# Mutating a nanobody against a DUF411 domain-containing protein

The target was a DUF411 domain-containing protein from Enterobacteriaceae, and the sequence used may cover just one domain of it. The binding site combined a short stretch of β-strand with neighbouring helices and loops. The binder was a 125-residue nanobody. All structures and binding outcomes here were computed, and none was measured in an assay.

Target sequence: PAMASEKVIDMYKSDNCGCCSLWVKAMEKDGFEVRTHVMNDQALSALKEKHAIPAGLRSCHTAGAGNLIIEGHVPATTIHKAMQSGSG

Starting nanobody: QVQLVETGGGLVQTGGSLRLSCKASGRTFSDYTMGWFRQAPGKERDFVAKISWNGDSTTYADSVKGRFTISRDNASNMVYLLMNNLKPEDTAVYYCAALEAHIIVRDDEGGYIYWGQGTQVTVSS

In silico complex, binder last:
Amino acid sequence: PAMASEKVIDMYKSDNCGCCSLWVKAMEKDGFEVRTHVMNDQALSALKEKHAIPAGLRSCHTAGAGNLIIEGHVPATTIHKAMQSGSG
Amino acid sequence: QVQLVETGGGLVQTGGSLRLSCKASGRTFSDYTMGWFRQAPGKERDFVAKISWNGDSTTYADSVKGRFTISRDNASNMVYLLMNNLKPEDTAVYYCAALEAHIIVRDDEGGYIYWGQGTQVTVSS
Repeated sequence: PAMASEKVIDMYKSDNCGCCSLWVKAMEKDGFEVRTHVMNDQALSALKEKHAIPAGLRSCHTAGAGNLIIEGHVPATTIHKAMQSGSG
Repeated sequence: QVQLVETGGGLVQTGGSLRLSCKASGRTFSDYTMGWFRQAPGKERDFVAKISWNGDSTTYADSVKGRFTISRDNASNMVYLLMNNLKPEDTAVYYCAALEAHIIVRDDEGGYIYWGQGTQVTVSS
């Protein structure tokens, strides 16, 4: 699998999202480069609607990594498994 | 870890119906988007249908819309594929698969981590 583009996470968060800092640290410890983008609540909600994130699963941050959209505090191991299960 | 076991395959005549079942072992079945895929001999594996963690959202390949219905029962850890008006082109090994519910894949078909062994569906003319 390609490494460089899949090692970057673009995280979109609200101003009030304090808990995502721990998730960011976990991702960085696992070798990801995390780019943080702050949005107001309306813009973040629109982003989640665009990606069809189920309403019952929504959190204060949404991230992109390669072709994955990641909602909330998904462990790095789960992200890696999902990336590796895709066909090359 | 999740193990998936498909049942319900078999031989059926054109126009017939089958219901496939997939039993998942594990307590947190609702942690997963569930999907059905199929693979005919000599062909690539194709997406058939998927259903969200709580059952509220379903997606179907164009070739099966209106004929196939995916459903799930989270209390029994089951996902189903009801196949009506079957055609010879539906002949394939059908696979159940699971994707972490908090992950959405932009192309709708990748990222499935767990796969069953498959069940054969054969539709005769």

Residues are numbered sequentially along each chain, without an antibody numbering scheme. The nanobody's CDR3 loop formed backbone hydrogen bonds with the target's Asn67, Ile69 and Glu71, and also reached the helix carrying Thr78 and Lys81. From CDR2, Trp53 rested on the target's Pro54, Gly56 and Leu57.

Every mutation lay in CDR3. Each mutant was made from, and compared with, the parent sequence, meaning the best design up to that point.

## 1. Gly111→Arg

The nanobody's Gly111 made a backbone hydrogen bond to the target's Ser85. Gly111→Arg was predicted to be a much worse binder, and no reliable complex emerged. Glycine takes little space and allows unusual backbone angles, so a long, charged side chain may have crowded or strained this part of the loop.

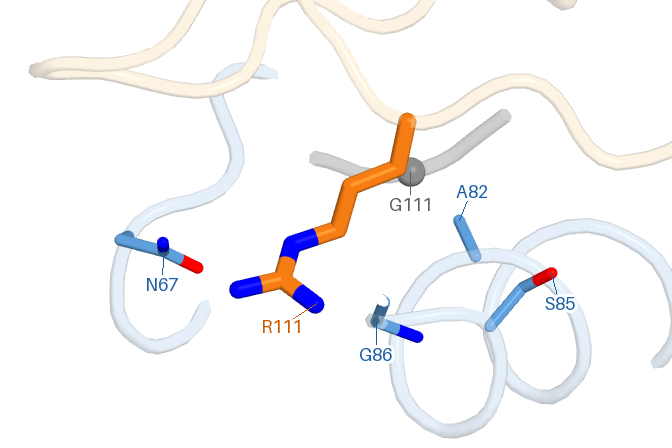
Gly111→Arg near the target's Asn67, Ala82, Ser85 and Gly86, with the old side chain gray, the new one orange and target residues blue. Throughout, dashed lines are the polar contacts of just the one model drawn; the text counts only contacts that most of the models share.

## 2. Tyr112→Arg

The next nanobody residue, Tyr112, also bonded to the target's Ser85 through its backbone. For Tyr112→Arg, the model expected binding to fall steeply. The mutant could not be placed with confidence. Arginine offers the same backbone groups, which suggested that the side chain mattered too.

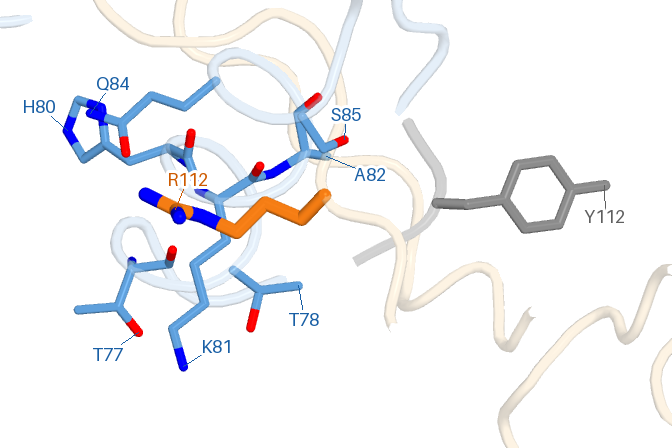
Tyr112→Arg laid onto the parent's pose, near the target's Thr78, Lys81, Ala82 and Ser85.

## 3. Tyr112→Gly

This mutation removed the side chain of Tyr112 while keeping the backbone atoms that had bonded to the target's Ser85. It yielded a binder predicted to grip far less firmly than the parent sequence, in an uncertain position. The ring may have helped hold CDR3 in shape, which would not appear as a contact with the target.

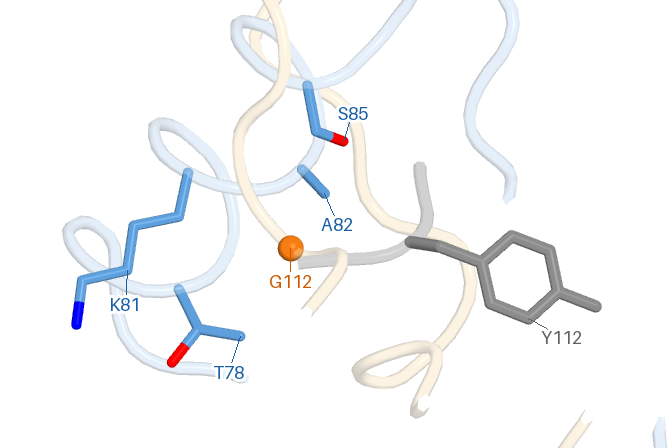
Tyr112→Gly laid onto the parent's pose, beside the target's Thr78, Lys81, Ala82 and Ser85.

## 4. Ile104→Leu

The nanobody's Ile104 paired backbone to backbone with the target's Ile69. The predicted call on Ile104→Leu was reduced binding. Leucine kept that bond and added packing against the target's Ile53, but the nanobody's Trp53 lost contact with the target's Gly56. Isoleucine branches at its β-carbon and favors extended strands, so it may have supported the pairing better than its isomer.

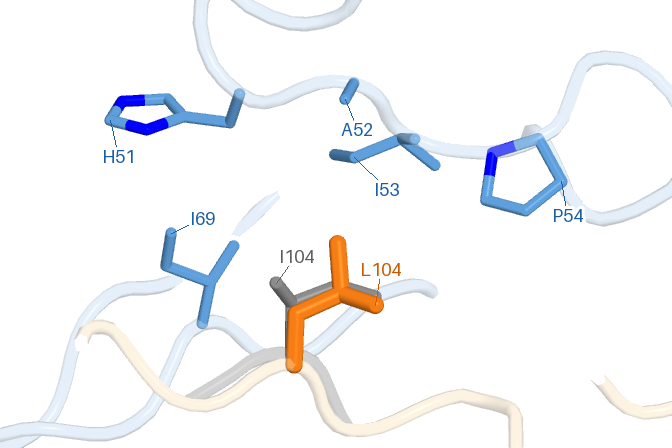
Ile104→Leu with the target's His51, Ala52, Ile53, Pro54 and Ile69.

## 5. His102→Tyr

The nanobody's His102 lay against the target's Leu57, Glu71 and Val74, and shared a backbone hydrogen bond with Glu71. By the prediction, His102→Tyr was a far poorer binder. No trustworthy arrangement was found, perhaps because the longer tyrosine did not fit a space suited to histidine's compact ring.

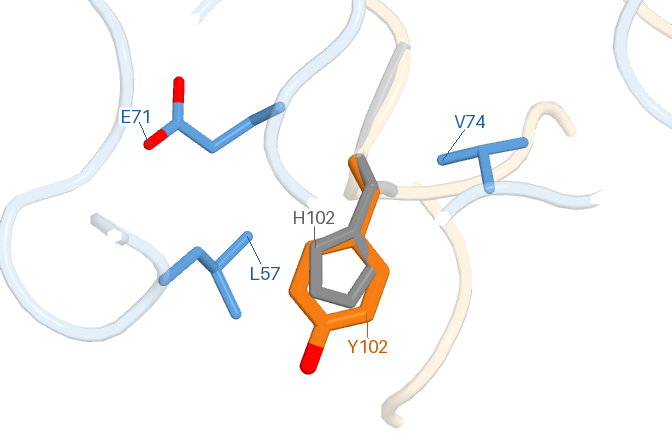
His102→Tyr among the target's Leu57, Glu71 and Val74.

## 6. Val105→Phe

The nanobody's Val105 made a hydrophobic contact with the target's Leu68. With Val105→Phe, the model expected binding to fall.

Phenylalanine kept Leu68 and also reached the target's Ala82 and Gly86. Elsewhere, the nanobody's Ile103 gained the target's Ala82, Ile104 gained Ile53, and the backbone of Asp107 bonded to Asn67. However, the bond from Tyr112 to the target's Ser85 disappeared. The ring may have displaced that part of CDR3, at a cost the extra contacts did not repay.

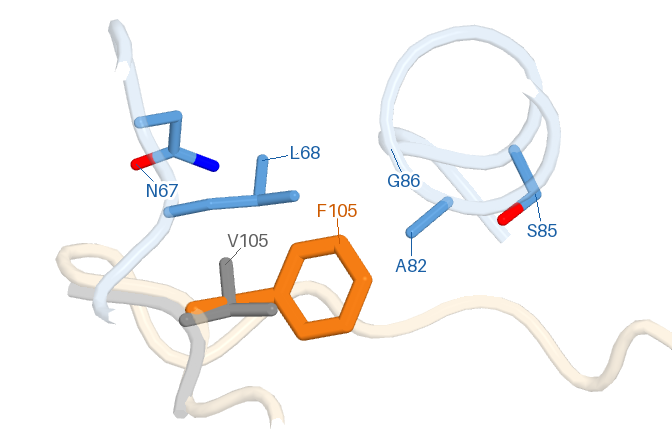
Val105→Phe near the target's Asn67, Leu68, Ala82, Ser85 and Gly86.

## 7. Tyr114→Arg

The nanobody's Tyr114 only grazed the target's Lys81. Tyr114→Arg gave a binder predicted to hold on less firmly than the parent sequence. The arginine placed a positive charge close to that of Lys81, making repulsion a likely cause.

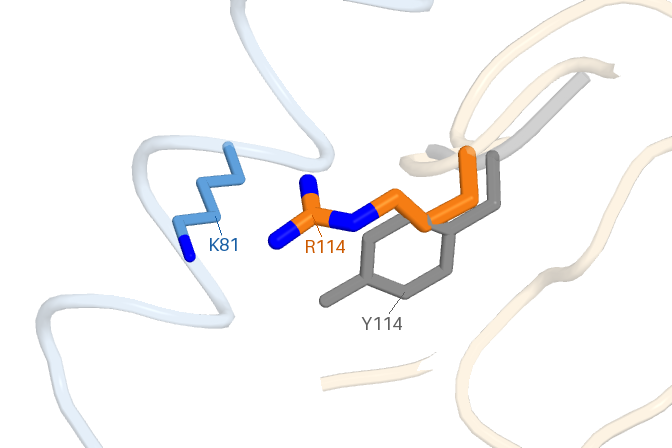
Tyr114→Arg beside the target's Lys81.

## 8. Ala101→Ile

The nanobody's Ala101 made slight contact with the target's Leu57. The computed verdict on Ala101→Ile was a large loss of binding, with no dependable model of the complex. Although a larger hydrophobic group can suit a leucine neighbour, there may have been little room here, or the added bulk may have distorted the loop.

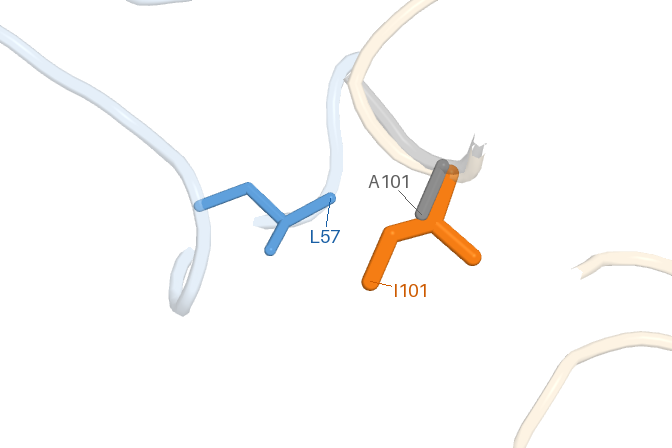
Ala101→Ile beside the target's Leu57.

## 9. Ile103→Val

The nanobody's Ile103 nestled against the target's hydrophobic Leu68 and Val74. Ile103→Val was predicted to be a worse binder. Valine touched the same two residues, so the contacts alone did not explain the loss. Being one carbon shorter, it probably filled the space less completely.

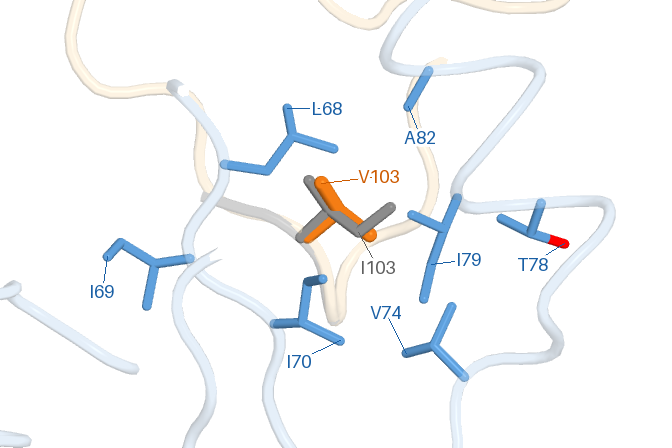
Ile103→Val among the target's Leu68, Ile70, Val74, Thr78 and Ala82.

## 10. Ile103→Trp

Here the isoleucine facing the target's Leu68 and Val74 became the largest amino acid. For Ile103→Trp, the model expected binding to drop sharply, and it settled on no convincing pose. The rigid double ring was probably too large for the recess between the target's strand and helix.

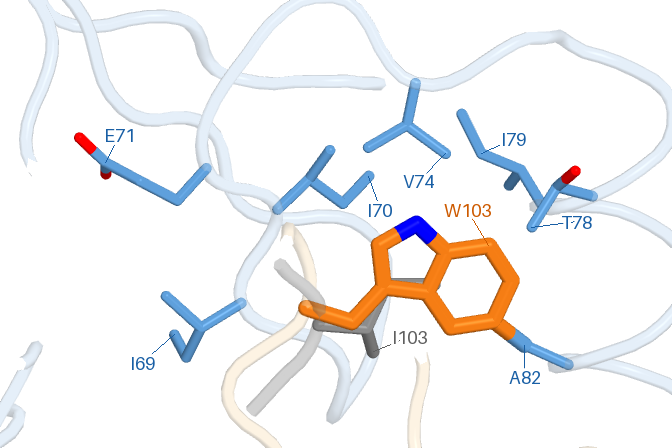
Ile103→Trp among the target's Ile70, Glu71, Val74, Thr78 and Ala82.

## 11. Ile103→Phe

Ile103→Phe presented a single aromatic ring to the same target residues, Leu68 and Val74. It yielded a binder expected to grip much less firmly than the parent sequence, and its placement was unresolved. With valine apparently too small and both aromatics too bulky, this recess seemed to select for size and shape as well as hydrophobicity.

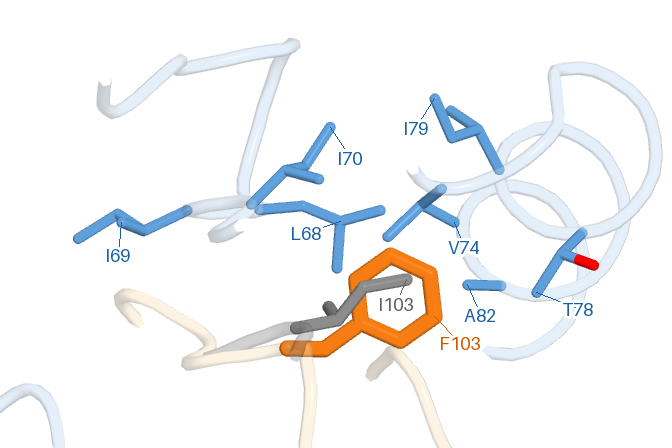
Ile103→Phe among the target's Leu68, Ile70, Val74, Thr78 and Ala82.

## 12. Tyr112→Asp

This mutation put a negative charge on the nanobody residue whose backbone bonded to the target's Ser85. The predicted call on Tyr112→Asp was greatly reduced binding, without a credible complex. A positive side chain, a negative one and none at all had now fared alike, pointing to loss of the tyrosine as the shared cause.

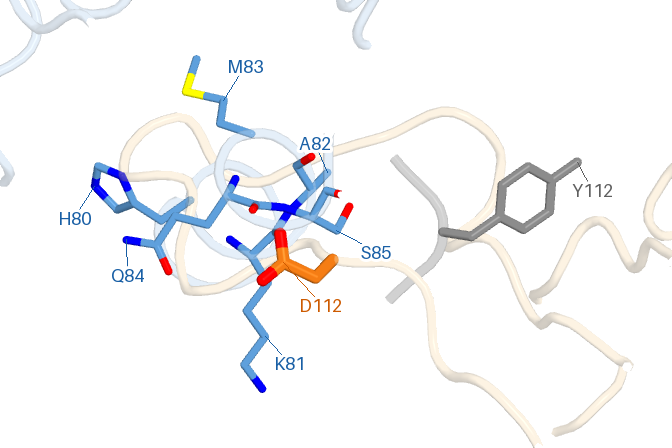
Tyr112→Asp laid onto the parent's pose, near the target's Lys81, Ala82, Gln84 and Ser85.

## 13. Gly111→Asn

Gly111, the nanobody's other backbone link to the target's Ser85, was given a small polar side chain. Gly111→Asn came out of the prediction as a worse binder.

Asparagine hydrogen-bonded to the target's Asn67 and the backbone of Ala82, and packed against Leu68 and Gly86, but the position lost its Ser85 bond. Asparagine tolerates some glycine-like backbone angles, which may explain why it cost less than arginine.

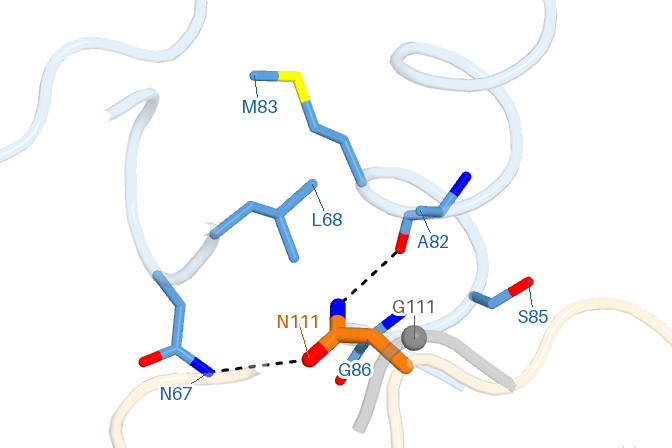
Gly111→Asn near the target's Asn67, Leu68, Ala82, Ser85 and Gly86.

## 14. Gly111→Pro

Gly111→Pro replaced the same flexible link to the target's Ser85 with the most constrained residue. The model expected binding to fall a long way and could not dock the mutant reliably. Proline restricts backbone rotation and has no amide hydrogen to donate, and either property could have disrupted the loop.

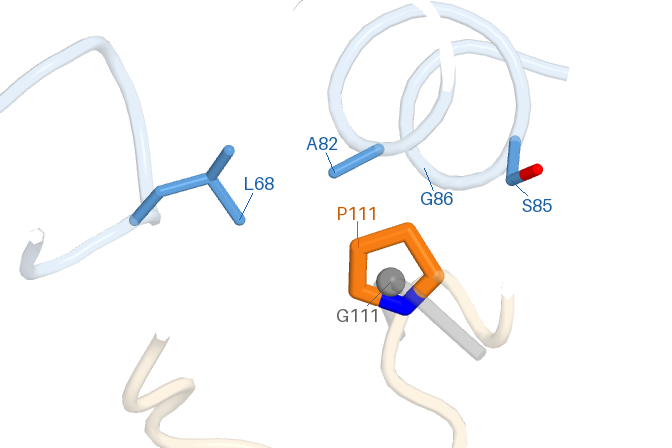
Gly111→Pro near the target's Leu68, Ala82, Ser85 and Gly86.

## 15. Ile113→Tyr

The nanobody's Ile113 leaned on Lys81 of the target's helix. Ile113→Tyr yielded a binder predicted to grip more firmly, and this mutant became the parent sequence.

Tyrosine covered the target's Thr78, Lys81 and Ala82. The nanobody's Ile103 also gained contact with Thr78, and Tyr114 formed a hydrogen bond to Lys81. A flat ring can lie across small helix residues and the hydrocarbon stem of a lysine, and here it probably seated the surrounding loop more closely.

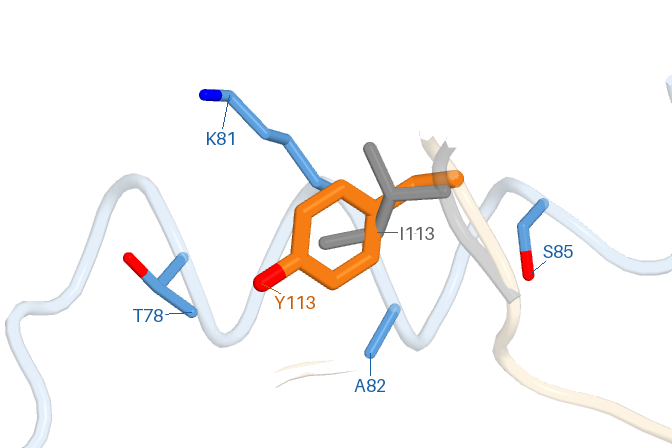
Ile113→Tyr against the target's Thr78, Lys81, Ala82 and Ser85.

## 16. Gly111→Pro

In the parent sequence carrying Tyr113, Gly111 only brushed the target's Ala82 and Ser85. The computed call on Gly111→Pro in this background was a severe loss of binding, with no well-defined pose. Since glycine now made so little contact, its value probably lay in its size or in the loop shape it allowed.

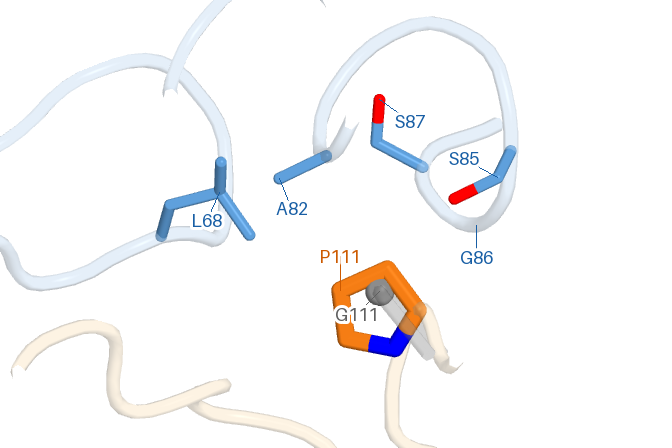
Gly111→Pro near the target's Leu68, Ala82, Ser85, Gly86 and Ser87.

## 17. Tyr113→Arg

The nanobody's Tyr113 spanned the target's Thr78, Lys81 and Ala82. Tyr113→Arg was predicted to be a much weaker binder, and its position on the target was uncertain. Arginine probably gave up the ring's packing while bringing a positive charge toward Lys81, where the uncharged isoleucine and tyrosine had both been accommodated.

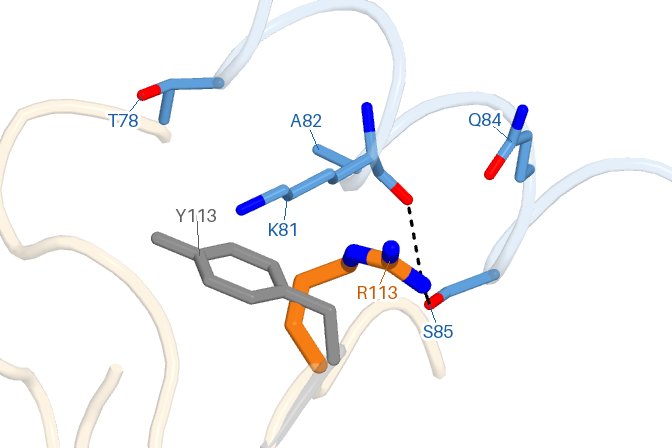
Tyr113→Arg near the target's Thr78, Lys81, Ala82, Gln84 and Ser85.

## 18. Arg106→Val

The nanobody's Arg106 paired backbone to backbone with the target's Asn67, packed against Asn67 and Ile69, and hydrogen-bonded to the backbone of Gly66. For Arg106→Val, the model expected binding to rise. This mutant, which retained Tyr113, became the parent sequence.

Valine gave up the Gly66 bond but kept the other contacts. Its β-branched side chain favors strand geometry and suits a hydrophobic neighbour such as Ile69, which may have outweighed a bond made by a flexible arginine.

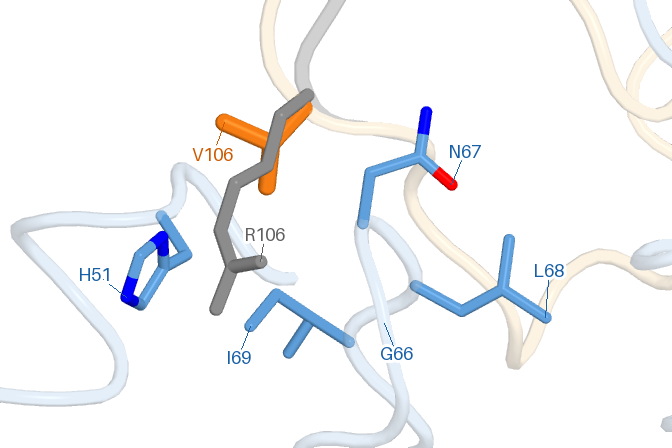
Arg106→Val near the target's His51, Gly66, Asn67, Leu68 and Ile69.

## 19. Ile104→Leu

With Tyr113 and Val106 in place, the nanobody's Ile104 still paired with the backbone of the target's Ile69. Ile104→Leu produced a binder predicted to grip far less firmly than the parent sequence.

The backbone bond survived, but the nanobody's Trp53 lost its packing against the target's Pro54. In both backgrounds, therefore, leucine cost a CDR2 contact, suggesting that it shifted how the whole nanobody sat.

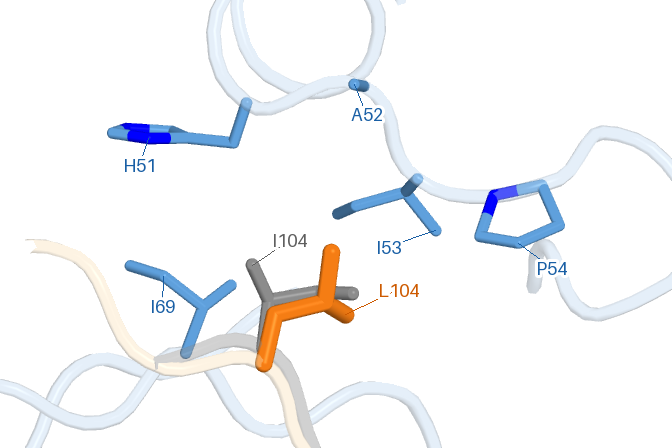
Ile104→Leu with the target's His51, Ala52, Ile53, Pro54 and Ile69.

## The final design

The best design was mutant 18, carrying Arg106→Val/Ile113→Tyr. It was predicted to bind far better than the starting nanobody, and its interface was modelled with confidence.

Final nanobody: QVQLVETGGGLVQTGGSLRLSCKASGRTFSDYTMGWFRQAPGKERDFVAKISWNGDSTTYADSVKGRFTISRDNASNMVYLLMNNLKPEDTAVYYCAALEAHIIVVDDEGGYYYWGQGTQVTVSS

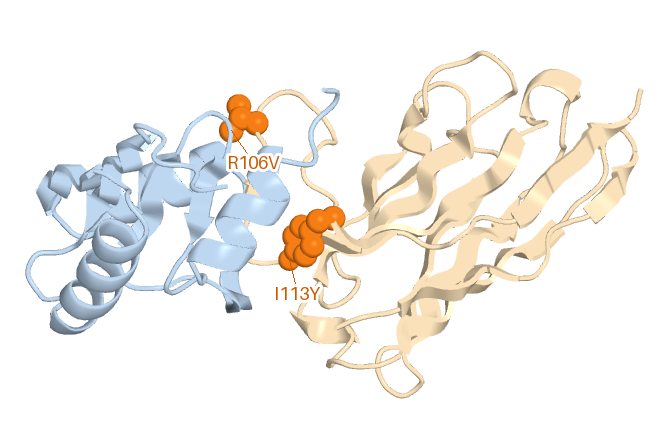
The final complex, with the target pale blue, the nanobody pale orange and the side chains of Arg106→Val/Ile113→Tyr as orange spheres.

## What this target wanted from a binder

The predictions favored an extended CDR3 whose residues 102, 104 and 106 paired with the backbone of the target's Glu71, Ile69 and Asn67. Along that stretch they preferred small alanine at 101, histidine at 102, and β-branched hydrophobic residues from 103 to 106. Ile103 appeared closely fitted to the target's Leu68, Val74, Thr78 and Ala82.

Against the target's helix, they favored uncharged aromatics, with the nanobody's Tyr113 lying across Thr78, Lys81 and Ala82, and Tyr114 bonding to Lys81. Just before these, they preferred a flexible Gly111 and a Tyr112 whose backbone reached the target's Ser85. The nanobody's Trp53, on the target's Pro54, Gly56 and Leu57, and Glu100, on Thr78, completed the interface, though neither was mutated.

The predictions argued against positive charge near the target's Lys81, extra bulk at nanobody positions 101, 102, 103 and 105, a shorter side chain at 103, leucine at 104, and replacing Gly111 or Tyr112. They also cautioned against judging a mutation by added contacts, since several mutants gained some and still lost predicted binding.